Q: The starting design is a nanobody against Rap1 GTPase-GDP dissociation stimulator 1-like, from Euteleostomi.

The target sequence is: MDNLSDALEKLKLASKDSATDSVDSCLDCLLKALANNHTEASVKIQEMGVLTLLPTLLSPQSSCTPKVANLIAELAKNEFMRGPCVEAGLIPPLIQLLTSSDQEVLLQTGRALGNICYDSRK

The nanobody sequence is: QVQLQESGGGLVQPGGSLRLSCAASGFTFKKSIMSWVRQAPGEGREWVSSILAVRIIIYYADSVKGRFTIARDNVKNTLYLLMDSLKSDDTAVYYCARLDLRSVVLSWGQGTQVTVSS

Predicted starting complex, target first:
């Protein structure tokens, strides 16, 4: 998990500096970590305070937005992450992206909202 | 077949009020995220408000908070937007939109024109 911690720290710095290429590569690392061990990666992403950063990365003008939405969709596959995603304020910026003309943005935003709002009780 | 039909638009003076309706059919209304989106002449689409299905959770764009109220009637399968304190900046075609959470399909109505002019 040292690589995940390094990627999370780099993501915080890159988002502050608007370094889009660095944000993109950090997002790839997070997605790979989720694919490898979803529970461990999700807990680390939450503990490092990254969830509250993600709303600022969901800009309609950013080339990283589809990947950020994909990350949120993947996080929200874990039922225990859905509450934290709501508390981090992810729903409003995702809803705003539904007006996008970019089909990849629409796909990943829909996935993210669908997973966050899923009601497993029936 | 999904159908969304907006109504209730019109011409109104600044400070006035309107109520928009969206009659919905062809899907399970109470399980969908329902939204209002507007498009002013020469501009892109702007999200206005959404109401989620599973919980009564409502979101508004900052530009309409305190002036607009979204509501849904799951018996009549109708979405509403109550607009108060209207401004010229609210002039737009208003669309009802539905997001199906299972298929990730976004459906739009045909829109209703709201014009705020003295």
């Amino acid at each position: 998990m040292d690589n995940l911690s390094d990627a999370l720290e780099k993501l915080k710095l890159a988002s502050k500096d608007s370094a889009t290429d660095s944000v993109d590569s950090c997002l790839d690392c997070l997605l790979k970590a989720l694919a490898n061990n979803h529970t461990e990666a999700s807990v680390k992403i939450q503990e490092m305070g990254v969830l509250t950063l993600l709303p600022t990365l969901l800009s309609p003008q950013s080339s990283c937005t589809p990947k950020v939405a994909n990350l949120i969709a993947e996080l929200a596959k874990n039922e225990f992450m859905r509450g934290p995603c709501v508390e981090a304020g992810l729903i409003p910026p995702l809803i705003q992206l539904l007006t996008s003309s970019d089909q990849e943005v629409l796909l990943q935003t829909g996935r993210a909202l669908g997973n966050i709002c899923y009601d497993s009780r029936k | 077949q999904v159908q969304l039909q907006e109504s209730g638009g019109g011409l109104v003076q600044p400070g006035g009020s309107l109520r928009l309706s969206c009659a919905a059919s062809g899907f399970t209304f109470k399980k969908s995220i329902m939204s209002w989106v507007r498009q002013a002449p020469g501009e892109g689409r702007e999200w206005v408000s959404s109401i989620l299905a599973v919980r009564i959770i409502i979101y508004y764009a900052d530009s309409v908070k305190g002036r607009f109220t979204i509501a849904r009637d799951n018996v009549k399968n109708t979405l509403y937007l109550l607009m108060d304190s209207l401004k010229s900046d609210d002039t737009a075609v208003y669309y009802c939109a539905r997001l199906d959470l299972r298929s990730v399909v976004l459906s739009w109505g045909q829109g209703t024109q709201v014009t705020v002019s003295s």

How does it sit on the target?

A: It lies against a mostly helical surface. With each chain numbered sequentially, not by an antibody scheme, framework V37 and R45 meet target T99, and W47 covers target I95 and Q96. In CDR2, S50, L52 and Y59 gather around target I91, P92, I95 and C117, while V54 reaches target D119. In CDR3, L99, L101 and V104 line target G110, L113, G114 and C117. All structures and outcomes here are computed predictions, not experimental measurements.

Q: What does the binder mutation K31G do?

A: K31, in CDR1, has no lasting contact with the target. The mutant ranks better and becomes the current lead. Glycine has no steady partner either, so the contacts do not explain the gain.

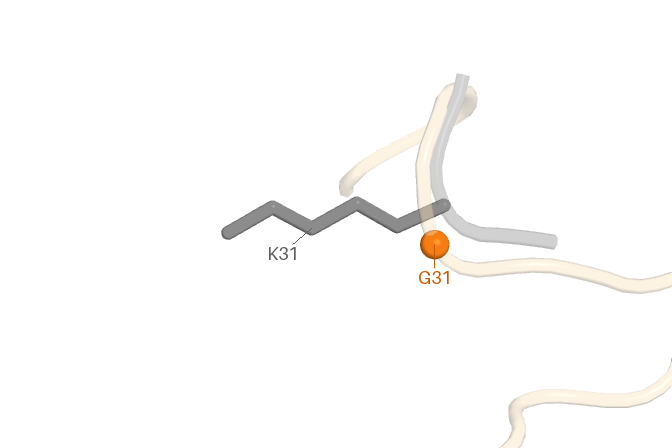
Binder K31G has no target residue near enough to draw; close-ups show the old side chain in gray, the new one in orange and target residues in blue. Each close-up shows one of several predicted models, with close polar atoms joined by dashes; the description keeps to bonds found in a majority of the models.

Q: And K30Y together with I57L?

A: Neither K30 in CDR1 nor I57 in CDR2 steadily touches the target. The pair ranks higher and is carried forward. Y30 grazes target D119 and L57 brushes target I91, while binder L52 and L99 loosen from target C117 and G110, respectively. Neither mutation can take the credit alone.

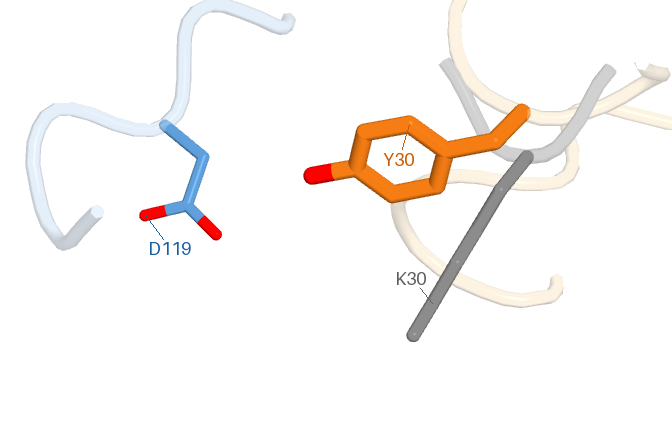
Binder K30Y is shown beside target D119.

Q: How about L99T with V104F in CDR3?

A: L99 rests against target L98 and L113, and V104 against target G110. This mutant ranks worse and is set aside. F104 adds target R111, but T99 loses L113 and only skims L98. The lost hydrophobic contact may outweigh the addition.

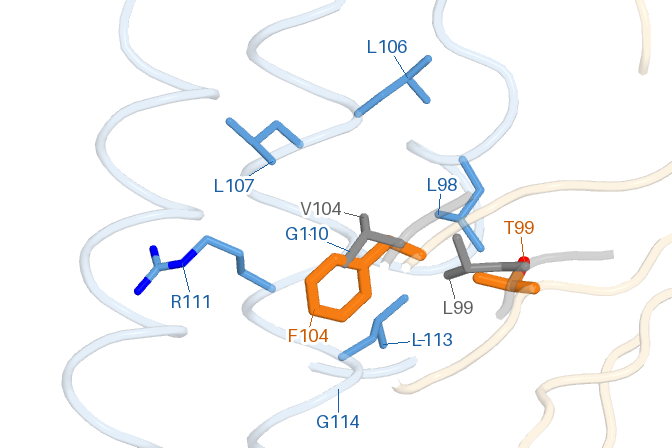
Binder L99T and V104F are shown with target residues including L98, G110, R111 and L113.

Q: What happens with L52I?

A: In the current lead, this CDR2 leucine only lightly touches target I95 and C117. Isoleucine ranks far better and is kept. It settles against target I91 and C117, although binder Y59 loses target I95. Branching closer to the backbone probably fits the same nonpolar bulk more snugly into this patch.

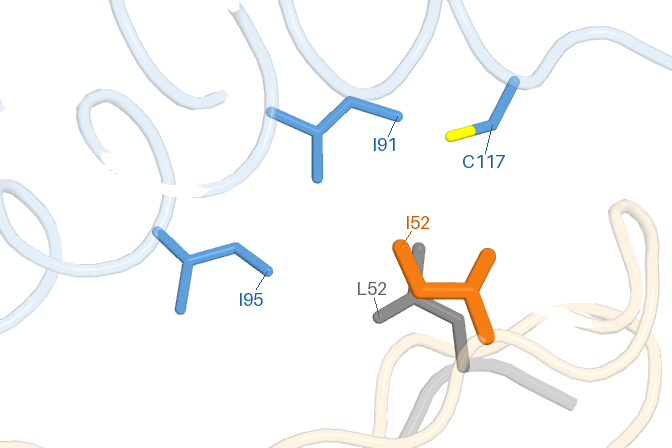
Binder L52I appears with target I91, I95 and C117.

Q: What about V104R?

A: V104 lies over target G110, in a helix. The mutant ranks far lower and is dropped. It has no reliably predicted placement on the target, so contacts cannot supply a reason.

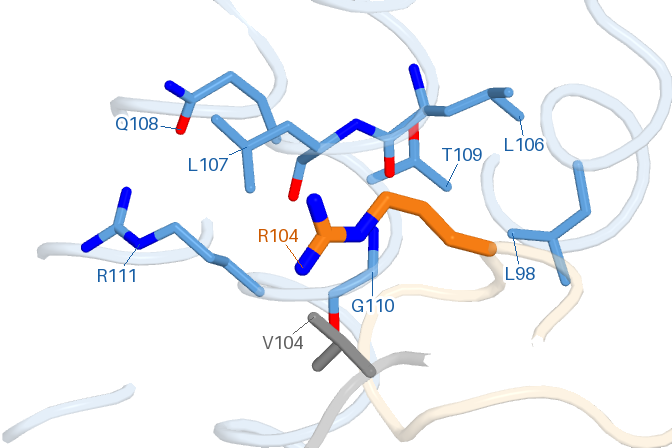
Binder V104R is laid onto the earlier design's pose, near target residues including L107, G110 and R111.

Q: How does I52M with L106I fare?

A: I52 contacts target I91 and C117, while binder L106, in CDR3, just reaches target L98. Together they rank far worse, so neither stays. M52 adds target I95, I106 sits more firmly on target L98, and binder Y59 regains I95. However, binder R55 loses its hydrogen bond to the backbone of target I116. That loss may matter more than the extra packing, though neither mutation is isolated.

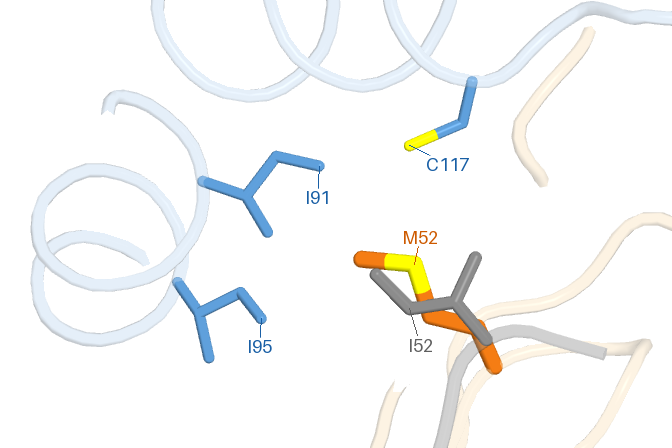
Binder I52M is drawn with target I91, I95 and C117.

Q: And I33L combined with S50N?

A: I33, in CDR1, leans on target L113, and S50, in CDR2, on target I95. The combination ranks far below the current lead. The prediction settles on no dependable arrangement, leaving it unclear which mutation is responsible or why.

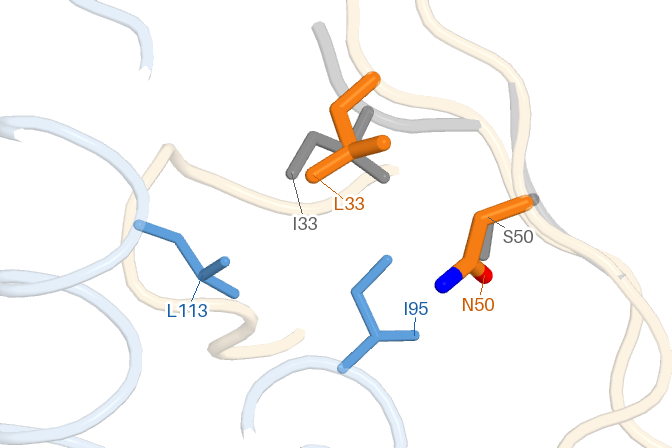
Binder I33L and S50N are overlaid on the earlier design's pose, with target I95 and L113.

Q: What comes of Y59F plus V104L?

A: Y59 covers target I91 and P92, and V104 meets target G110. This one ranks lower and is not kept. F59 retains the same partners and L104 adds target R111, so the contacts show no obvious cause. Either the missing hydroxyl or leucine's different shape could contribute.

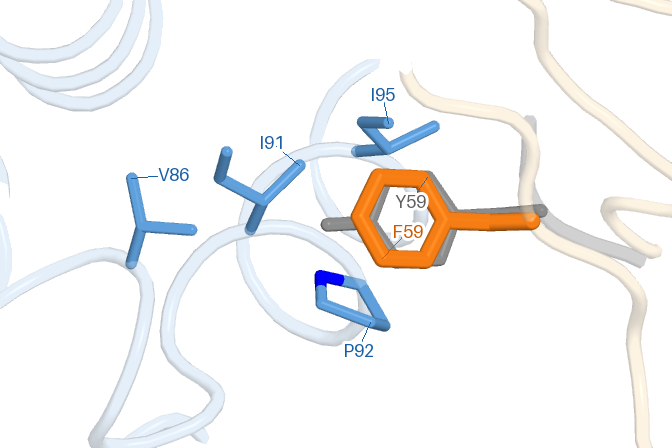
Binder Y59F is shown with target V86, I91, P92 and I95.

Q: What does S50L do by itself?

A: The small serine sits against target I95. With leucine the design ranks far worse, so serine stays. L50 still touches I95, and binder I33 now does too, but framework V37 loses target T99. A larger side chain may crowd this spot and ease the framework away, even though its partner is hydrophobic.

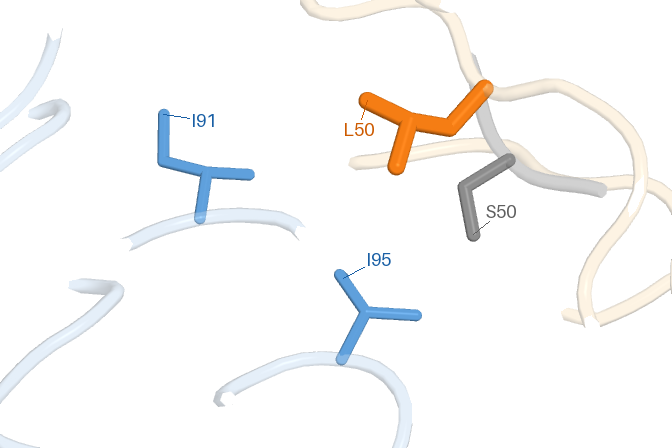
Binder S50L appears beside target I91 and I95.

Q: How about I56D and V104Y?

A: I56, in CDR2, has no steady target partner, and V104 rests on target G110. The mutant ranks better and becomes the current lead. D56 also stays off the target, Y104 spans target G110 and R111, and binder L106 closes onto target L98. Glycine leaves room for a ring on the helix surface, but the gain could also come from replacing an unused hydrophobic side chain with a charged one.

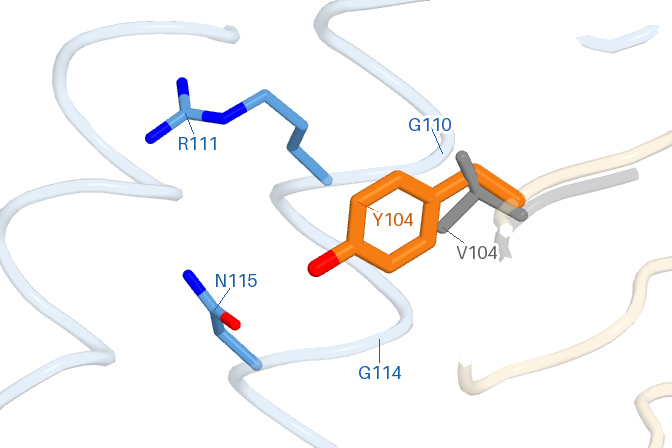
Binder V104Y is drawn with target G110, R111, G114 and N115.

Q: From there, what about D100S with Y104R?

A: D100, in CDR3, makes no persistent target contact, while Y104 covers target G110 and R111. The ranking is about level, and the current lead stands. S100 remains uninvolved; R104 keeps tyrosine's partners and hydrogen-bonds to target N115. Arginine therefore seems acceptable in this setting, despite the V104R result.

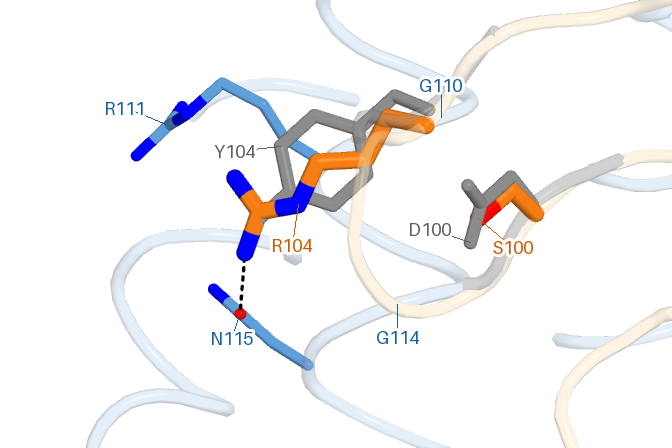
Binder D100S and Y104R are shown with target G110, R111, G114 and N115.

Q: What happens with I33M and Y59I?

A: I33 touches target L113, and Y59 lies across target I91 and P92. The pair ranks far lower and is discarded. M33 adds target I95, but I59 loses I91, the nanobody shifts, and binder L99 and L106 both leave target L98. The broad ring at 59 may help set the orientation, although methionine could also drive the shift.

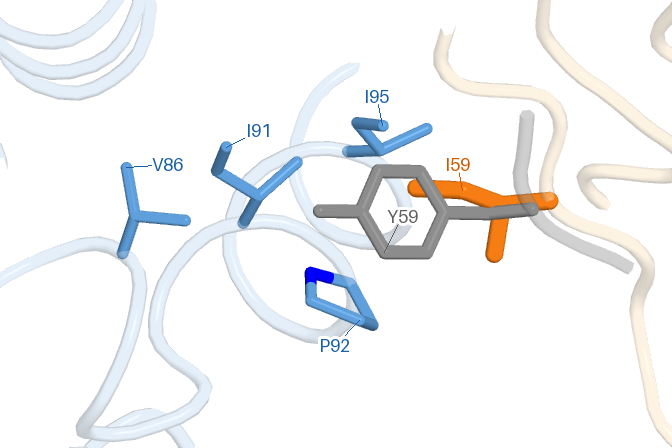
Binder Y59I appears with target V86, I91, P92 and I95.

Q: And Y104T alone?

A: Tyrosine contacts target G110 and R111. Threonine ranks about the same and is not adopted. It holds only G110, which suggests that neither the ring nor the R111 contact is essential.

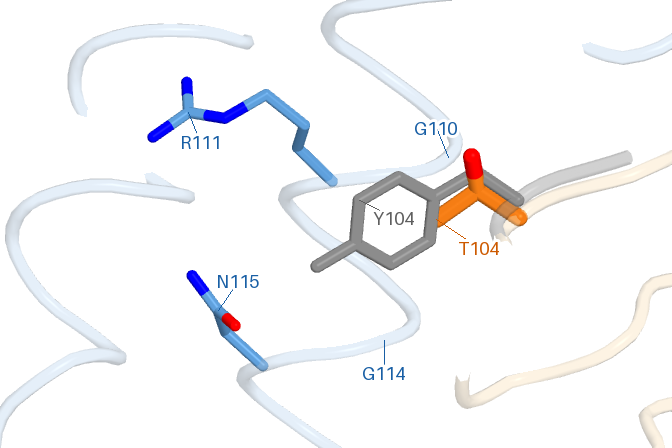
Binder Y104T is shown near target G110, R111, G114 and N115.

Q: How does S35F compare?

A: S35, in CDR1, makes glancing contact with target I95. The ranking hardly moves, so serine remains. F35 reaches target L98 instead; there appears to be room for a ring but no net benefit.

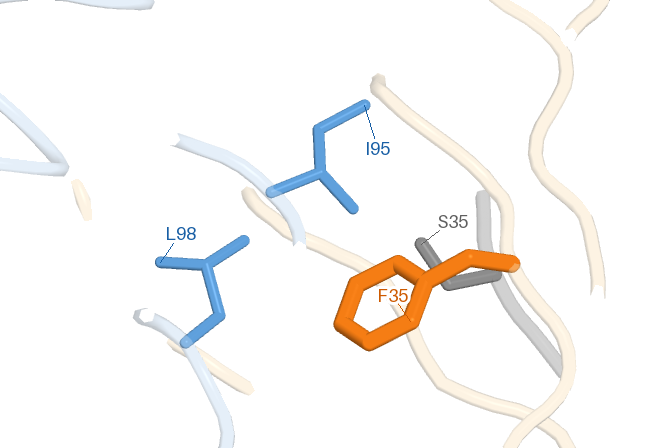
Binder S35F is drawn with target I95 and L98.

Q: What about L99T on its own?

A: In the current lead, L99 nestles among target L98, G110 and L113. The mutant ranks worse. T99 retains only L98; binder R45 also loses target T99 and binder L106 loses L98, although Y59 gains target I95. Threonine is probably too short and polar to bridge this patch, consistent with the earlier mutant containing it.

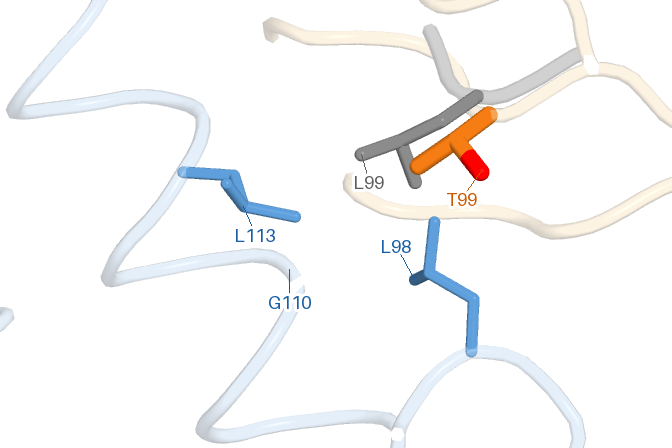
Binder L99T appears among target L98, G110 and L113.

Q: And L99N?

A: It replaces the same leucine, which bridges target L98, G110 and L113. Asparagine ranks lower too, and leucine stays. N99 keeps only L98, with the same changes elsewhere as threonine. Since asparagine is roughly leucine-shaped but polar, hydrophobic character likely matters here.

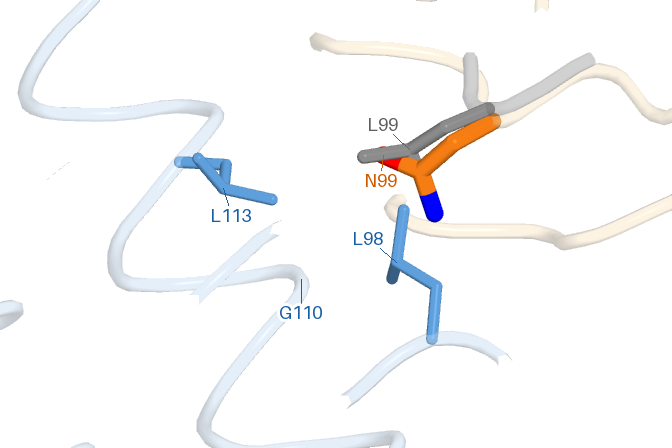
Binder L99N is shown among target L98, G110 and L113.

Q: What do Y30W and R55M do together?

A: Y30 now hydrogen-bonds to target D119 and touches target K122. R55, in CDR2, bonds to the backbone of target I116 and lies against target C117. The mutant ranks roughly even with the current lead, which is retained. W30 keeps the D119 bond and trades K122 for target R121. M55 gives up the backbone bond but contacts target I91 as well as C117, so nonpolar packing may compensate.

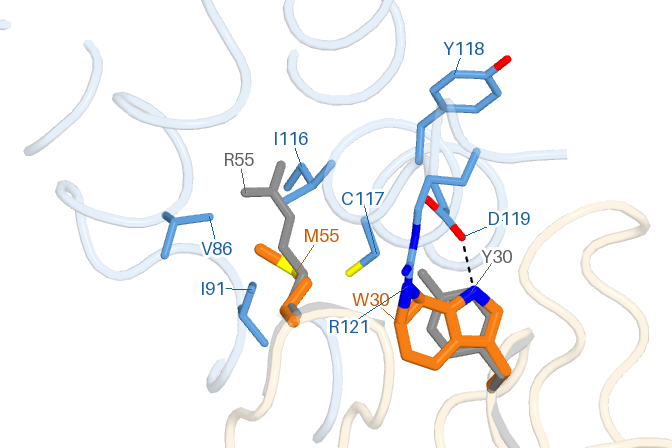
Binder Y30W and R55M are drawn with target residues including I91, I116, C117, D119 and R121.

Q: How about R55Y with Y104W?

A: R55 engages the target's I116 backbone and C117, and Y104 covers target G110 and R111. The rank is essentially unchanged, and neither is carried forward. Y55 preserves the backbone bond and spreads over target V86, I91, I116 and C117, while W104 adds target L107. Binder I52 loses C117, so the larger rings may gain contact in one place at a cost in another.

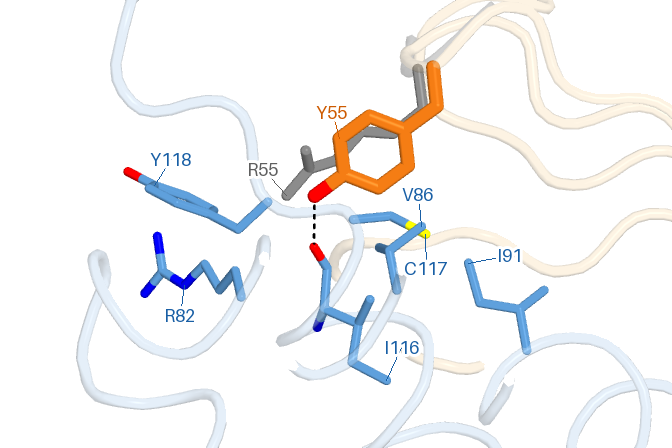
Binder R55Y appears with target residues including V86, I91, I116 and C117.

Q: What does Y104R do alone?

A: Y104 again starts against target G110 and R111. The mutant ranks on a par with the current lead, so tyrosine stays. R104 keeps those partners, adds target G114 and hydrogen-bonds to target N115. This sequence differs from the poorly ranked V104R mutant only by I56D, so D56 appears to help, at least alongside arginine, for reasons the contacts do not reveal.

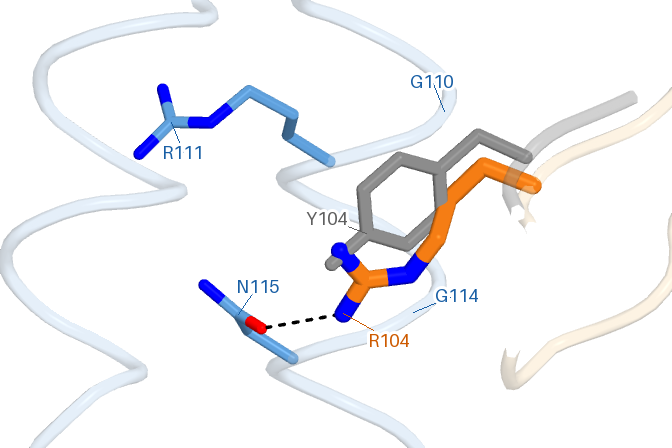
Binder Y104R is shown with target G110, R111, G114 and N115.

Q: Which design ranks highest overall?

A: The design carrying K30Y, K31G, L52I, I56D, I57L and V104Y finishes as the lead. It ranks far better than the start, and its interface is predicted with confidence.

Its sequence is: QVQLQESGGGLVQPGGSLRLSCAASGFTFYGSIMSWVRQAPGEGREWVSSIIAVRDLIYYADSVKGRFTIARDNVKNTLYLLMDSLKSDDTAVYYCARLDLRSYVLSWGQGTQVTVSS

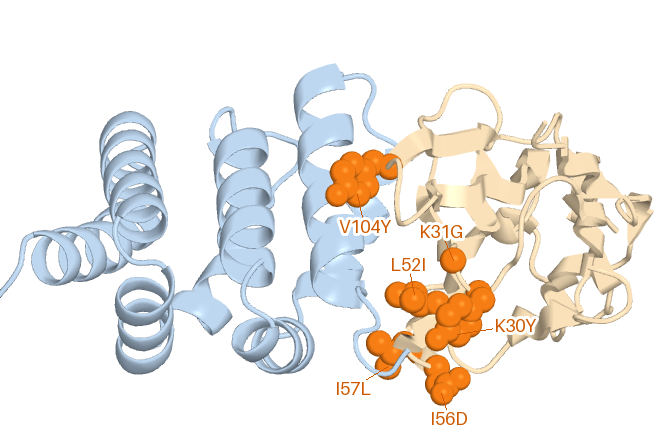
The whole final complex shows the target in pale blue, the binder in pale orange and side chains that differ from the start as orange spheres.

Q: What does this target want from a binder?

A: The predictions favor closely fitted nonpolar side chains over target I91, I95, L98, L113 and C117. The clearest preferences are isoleucine at binder position 52, leucine at 99 and a small residue such as serine at 50. Binder I33 and Y59 look worth keeping, though they change only in paired mutants. Framework V37, R45 and W47 and CDR residues V54, L101 and L106 complete the modelled packing.

Toward the edges, the predictions allow more variety. Tyrosine or tryptophan at binder 30 can hydrogen-bond to target D119, and binder 55 can use either the target's I116 backbone or packing against its I91. With D56 present, tyrosine, threonine and arginine rank alike at 104.

The predictions disfavor polar residues at 99, bulk at 50, and changes that pull the binder off target L98 or T99. Extra contacts alone do not reliably raise the rank, so fit at the center appears to count for more than added surface.